The target is the syntaxin-7-like protein from Dinothrombium tinctorium.

Target sequence: MSYNSYSGYQSTLGGDSSSEYSKLSNAIASKVQEISRNVTSMQKMVNQLGTPSDSETLRQQLHDTQHYTNQLARDTNSQLKELSQISQLSSISEQKQRRMLRERLTNEFSEALKNFQVIQRTAAQKEKESVFRARANSGYQGVCL

Starting binder: MSEKDLEELRKARNNPPALERLSEELGKKGDKEFKIELHIGLNPYYTDPEEGFELIEKALEKYIAKEKAA

Structure prediction before any mutation:
């Protein structure tokens, strides 16, 4: 967007590393929150597995959410690596603040991933336990009428 | 973590139960960043399981190199 004035080189130099750091850290925080919200949504779907609310549509939705959330996790990790590479040419106090922020984001991300893994394990177990019941219910429902 | 751990990881490449067990053991030894790589690479919803394994393999290689430099 800001490259209209130049052909072939970026001219976004000069003092913007602080703004770049803040934008990236905010994007990371936003993705971590989205992962957590998706985990909550997955919990609701997992609670329906093996119940009358279970369906092929529910299971597809659970699959799609897991796939999307895994992509969010990959993107978040890449951004955290990017954040650690940004130069810290500022004051000692700002360097300390950036280190603390990166540590906080890493901790929050790790916790979100742990919760994601837990719900994925629960989902896999419930899907195994209800495979025969779900298939029998689906096929049998079509016969009764 | 060491070159022996990397050898064991490669042996477990096509053995999902062994890979999961080894990765849990390695995760206890690693720092938080390594644990994050394991969580991502072991995800069953990876589009390509080979990409997941490669991520874990690279993370272990990087961690071993870091420990050698220390």

Every structure and binding outcome here was computed, and none was measured.

The first variant, E24Q/E37A, seemed to hurt predicted binding badly. The binder's Glu24, on helix 2, had formed a salt bridge with the target's Arg121, while Glu37, on helix 3, had paired with Lys81 and hydrogen-bonded to Asn77. Both charges disappeared together, and no reliable pose emerged.

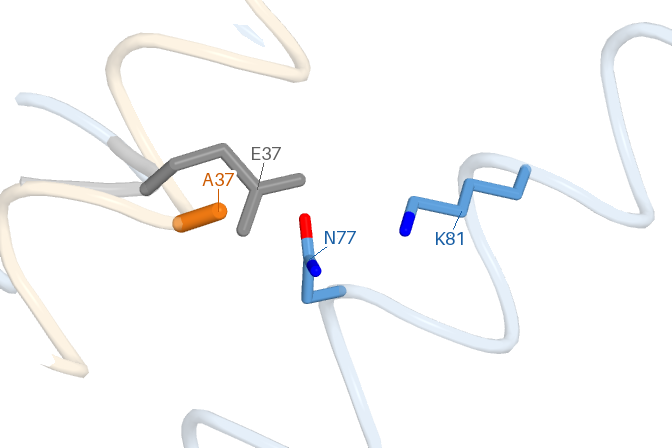
E37A beside Asn77 and Lys81, with the old side chain gray, the new one orange and target residues blue. Only one of the repeated predictions is pictured each time, with dashes for its possible hydrogen bonds; the text follows the consensus of the predictions, so the two can differ.

For E20R/I36L, the model expected binding to fall steeply and could not place the binder with confidence. Glu20, on helix 2, had also paired with the target's Arg121, which an arginine might repel. Leucine reshaped helix 3's Ile36, previously nestled against the target's Phe109, Ser110 and Leu113.

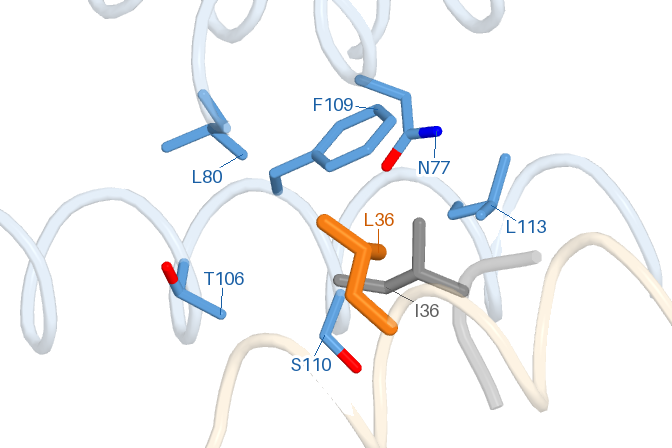
I36L near the target's Phe109, Ser110 and Leu113.

E24M/E37Q came out worse in prediction than the incumbent, still the starting design. Glutamine could in principle preserve the hydrogen bond to the target's Asn77, but neither replacement could form a salt bridge. The pose was again uncertain.

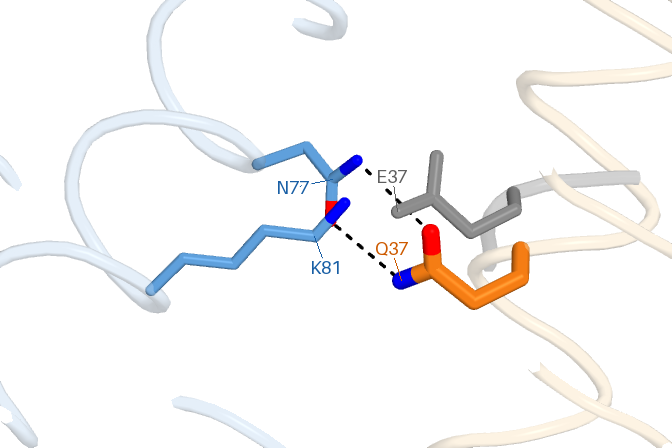
E37Q with the target's Asn77 and Lys81.

With E20D/K32Y, the binder likely ranked far below the incumbent, and its placement was unresolved. Aspartate kept the charge but shortened the reach toward the target's Arg121. Tyrosine put a bulky ring on helix 3, where flexible Lys32 had lain along the target's Thr106, Asn107 and Ser110, hydrogen-bonding to Asn107. Either could have been responsible.

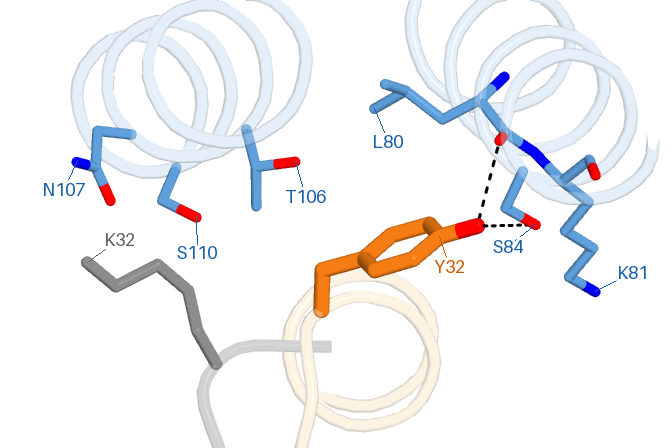
K32Y near the target's Thr106, Asn107 and Ser110.

Set against the incumbent, I36V/Y45T was predicted to bind much more weakly, without a dependable pose. Both helix 3 side chains shrank, possibly leaving gaps where Ile36 had met the target's Phe109 and Leu113, and Tyr45 had covered His63, Gln66 and His67.

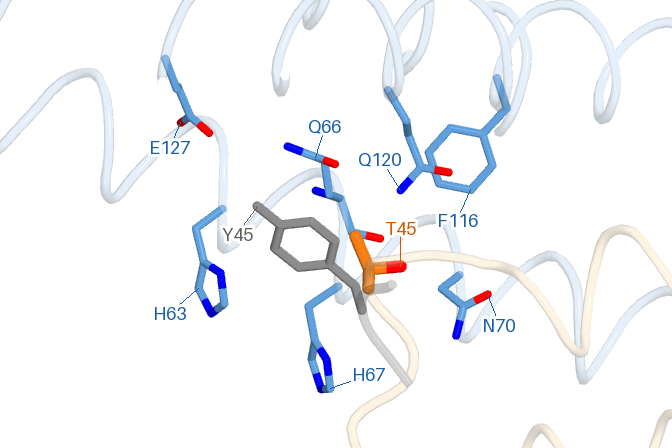
Y45T laid onto the earlier design's pose, near the target's His63, Gln66 and His67.

I36V/Y45N also appeared very harmful to modelled binding, leaving the pose unsettled. Asparagine, like threonine, lacked the broad ring of the binder's Tyr45, but because both variants included Val36, the cost of losing that ring could not be separated out.

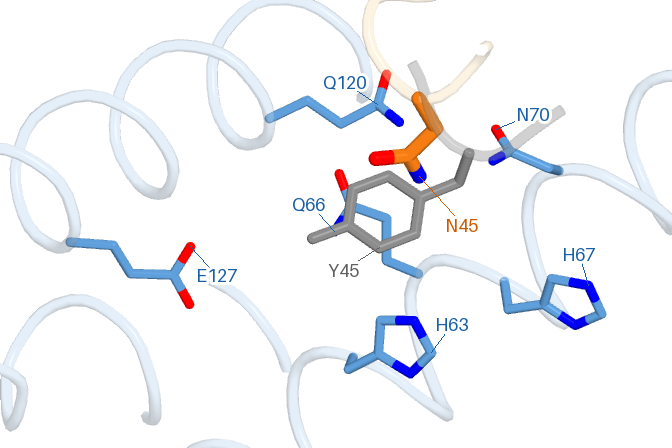
Y45N near the target's His63, Gln66 and His67.

For N43H/T47H, both on helix 3, binding was expected to hold. Asn43 had hydrogen-bonded to the target's Asn70 and Gln120. In a shifted pose, His43 rested on Leu113, Phe116 and Gln117 and bonded to Gln120 through its backbone, while His47 newly grazed His63 and Gln66. The binder's Lys32 and Tyr45 lost some packing, perhaps cancelling the gains.

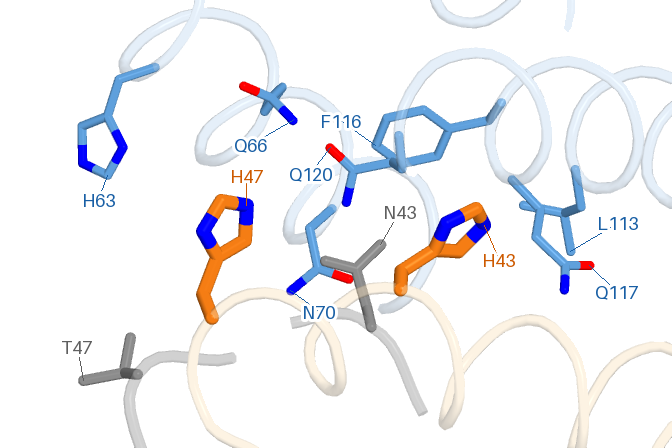
N43H/T47H among the target's His63, Gln66, Asn70, Phe116 and Gln120.

R13K/E37Q was computed to be better and became the incumbent. Position 13, on helix 1, had no lasting target contact before or after. Gln37 gave up the salt bridge to the target's Lys81 but kept the bond to Asn77, and the binder's Ile40 gained packing on Phe109. These contacts did not clearly explain the improvement, but they suggested that losing Glu24 had been the problem in E24M/E37Q.

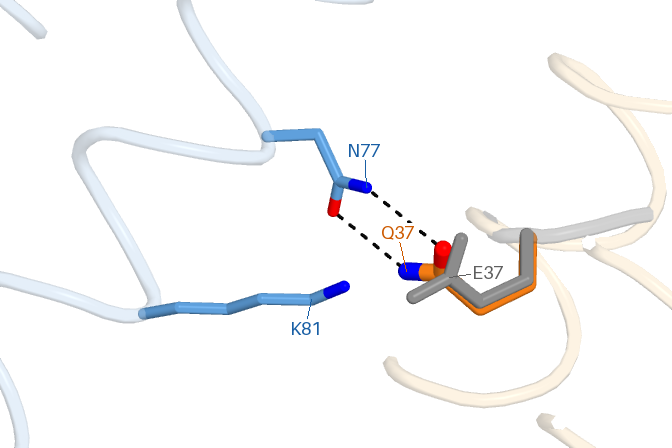
E37Q beside the target's Asn77 and Lys81.

With L42I/I56L, the binder likely ranked far above the incumbent, and both replacements were kept. On helix 3, Ile42 leaned on the target's Gln117, where leucine had made no stable contact; position 56, on helix 4, stayed out of the interface. The pose shifted, costing the binder's Lys32, Ile36 and Ile40 some packing, but Asn43 now met the target's Phe116 and hydrogen-bonded to the backbone of Leu113 and Gln117. That reseating plausibly drove the gain, whichever replacement caused it.

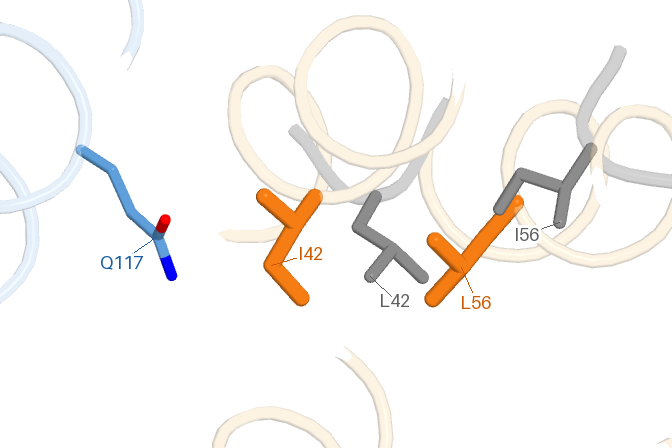
L42I/I56L, shown with the target's Gln117.

Next, E33N/N43L was predicted to bind far more weakly than the new incumbent. Position 33, on helix 3, held no contact either way. Leu43 still packed on the target's Phe116 and Gln117, but its hydrocarbon side chain could not reproduce asparagine's hydrogen bonds to Leu113, Gln117 and Gln120, the likeliest source of the loss.

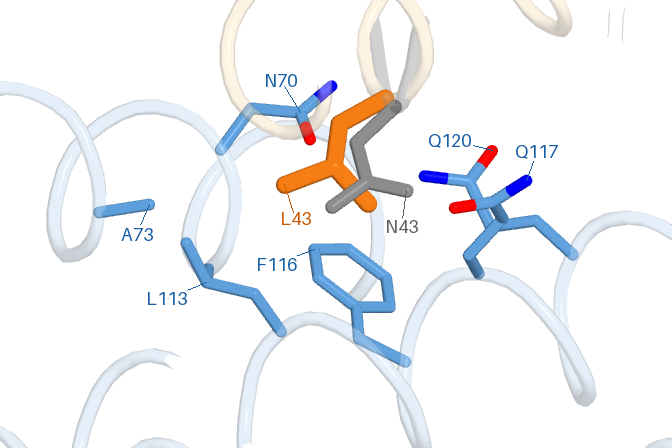
N43L among the target's Leu113, Phe116, Gln117 and Gln120.

H39L/P44V, on helix 3, seemed to help predicted binding and was carried forward. Leu39 lost histidine's hydrogen bond to the target's Gln117 but kept its packing on Leu113 and Lys114, whose carbon-rich side chains suit leucine. Valine, unlike proline, has a backbone NH, and both Val44 and Asn43 gained backbone hydrogen bonds to the target's Asn70. These may have outweighed the lost bonds, which included the one from the binder's Gln37 to Asn77.

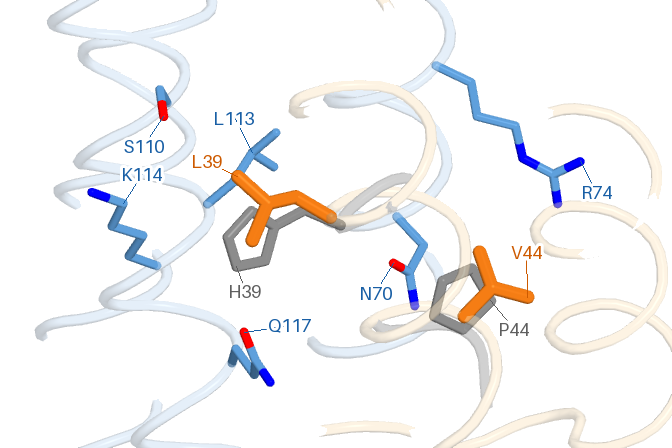
H39L/P44V near the target's Asn70, Leu113, Lys114 and Gln117.

For I40S/I42P, the model expected a sharp fall in binding. Small, polar Ser40 lost isoleucine's packing on the target's Asn77, and Pro42 only brushed Gln117. Proline may also have distorted helix 3 right beside Asn43.

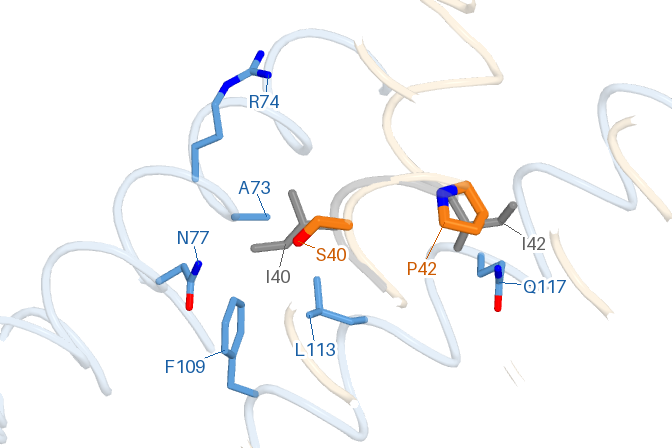
I40S/I42P near the target's Asn77 and Gln117.

E33Q/K35W, on helix 3, was computed to be about equivalent, so the incumbent stayed. Glu33 had only skimmed the target's Lys81, and Lys35 had sat near the like-charged Lys114. Neither new side chain held a contact. Removing that possible repulsion brought no evident benefit, even with a new salt bridge from the binder's Glu24 to Lys114.

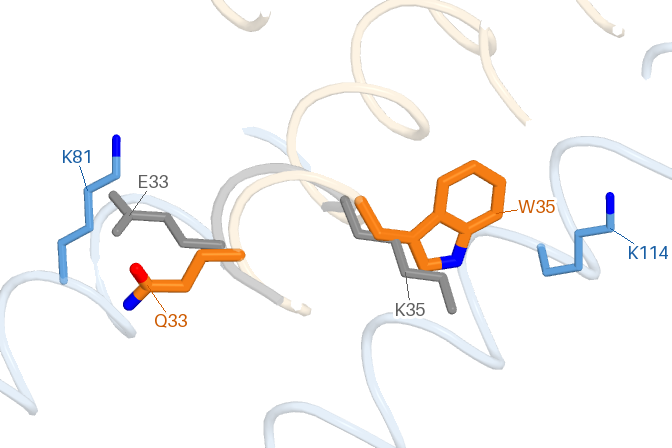
E33Q/K35W with the target's Lys81 and Lys114.

With Y46F/E51K, the binder likely ranked alongside the incumbent. On helix 3, Phe46 kept tyrosine's packing on the target's Gln120 and Arg121 and traded Ala124 for Gln117, suggesting the hydroxyl was dispensable. On helix 4, Lys51 turned a salt bridge with the target's Arg74 into a pairing of like charges, at no apparent net cost.

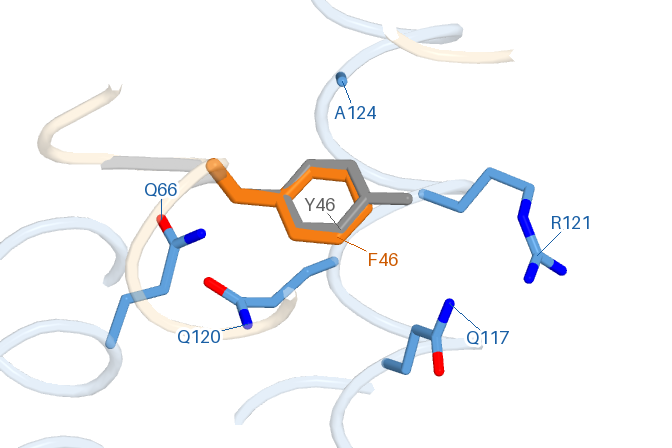
Y46F near the target's Gln117, Gln120, Arg121 and Ala124.

Against the incumbent, I42Y/E51D was predicted to bind about equally. Tyr42 lay on the target's Gln117 as isoleucine had, while the shorter Asp51 lost contact with Arg74. Again, that salt bridge looked optional.

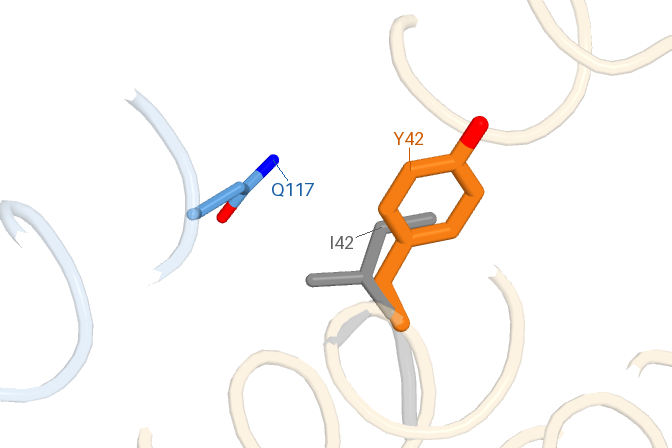
I42Y beside the target's Gln117.

N43Y/Y46D appeared to damage modelled binding severely, and no trustworthy pose remained. A large ring probably fitted poorly where Asn43 had bonded to the target's Leu113, Gln117 and Gln120. Meanwhile, aspartate removed the aromatic surface that had covered Gln120, Arg121 and Ala124, so the blame could not be divided.

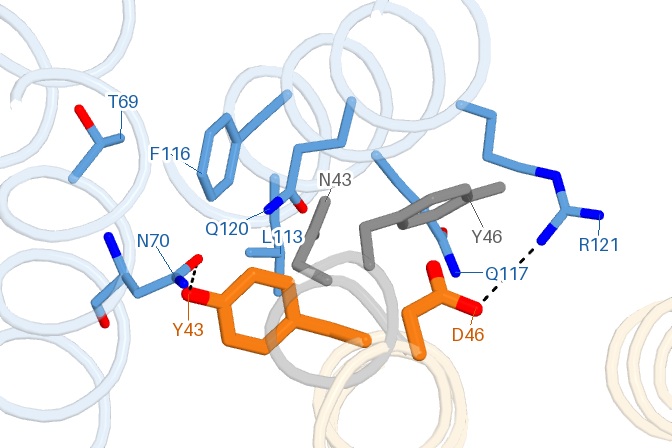
N43Y/Y46D near the target's Leu113, Phe116, Gln117, Gln120 and Arg121.

For K32L/N43Q, binding was expected to fall. Leu32 still touched the target's Thr106 but lost lysine's salt bridge to Glu103 and hydrogen bond to Asn107. Gln43 kept the bond to Leu113's backbone and its own backbone bond to Gln120, but lost those to Asn70 and Gln117. Its amide may have reached one carbon too far.

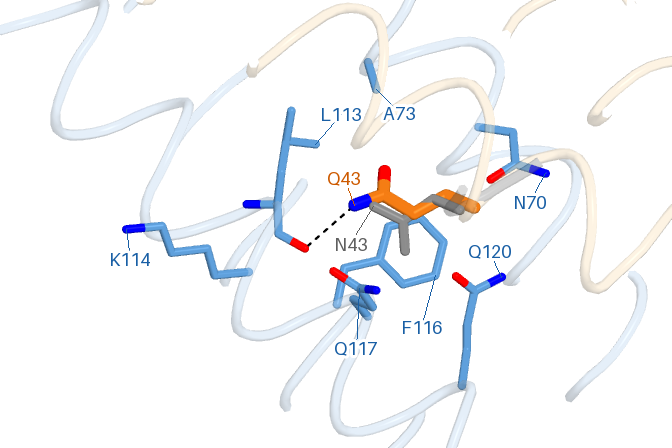
N43Q among the target's Asn70, Leu113, Phe116, Gln117 and Gln120.

L22V/E67Q came out level with the incumbent in prediction. These positions, on helices 2 and 4, had no persistent target contact before or after, which fitted the lack of change.

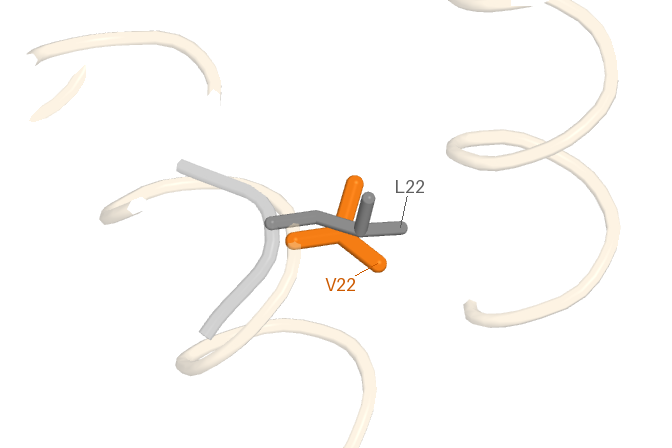
L22V, with no target residue close enough to be drawn.

The best design overall was therefore the incumbent carrying R13K/E37Q/H39L/L42I/P44V/I56L. It was predicted to bind far better than the start, with a confidently modelled interface.

Final binder: MSEKDLEELRKAKNNPPALERLSEELGKKGDKEFKIQLLIGINVYYTDPEEGFELLEKALEKYIAKEKAA

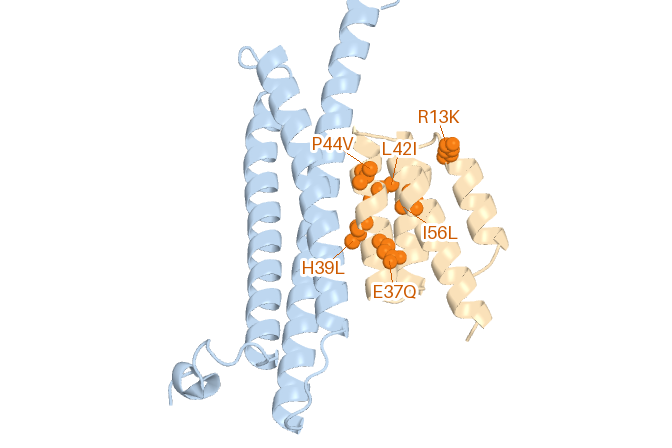
The whole final complex, with the target pale blue, the binder pale orange and side chains that differ from the start as orange spheres.

The predictions favored an interface carried by the binder's helix 3, with asparagine at position 43 bonding to the target's Leu113, Gln117 and Gln120. Histidine was tolerated there in the starting design, but later variants with leucine, tyrosine or glutamine lost ground. Around it, the favored design placed hydrophobic side chains at 36 against Phe109, 39 against Leu113 and Lys114, 40 against Asn77 and 42 against Gln117. Valine at 44 offered its backbone to Asn70, and an aromatic ring at 46 covered Gln120 and Arg121. At the edges, the predictions favored keeping Lys32 for the target's Glu103 and Asn107, and Glu20 for Arg121, whereas the binder's salt bridges to Lys81 and Arg74 looked expendable.

Because replacements always came in pairs, the warnings remain inferences. The predictions argued against shrinking the binder's Ile36, Ile40 or Tyr45, putting proline at 42 or aspartate at 46, and removing the negative charge at 20 or 24, although Glu24 had no steady contact in the final pose.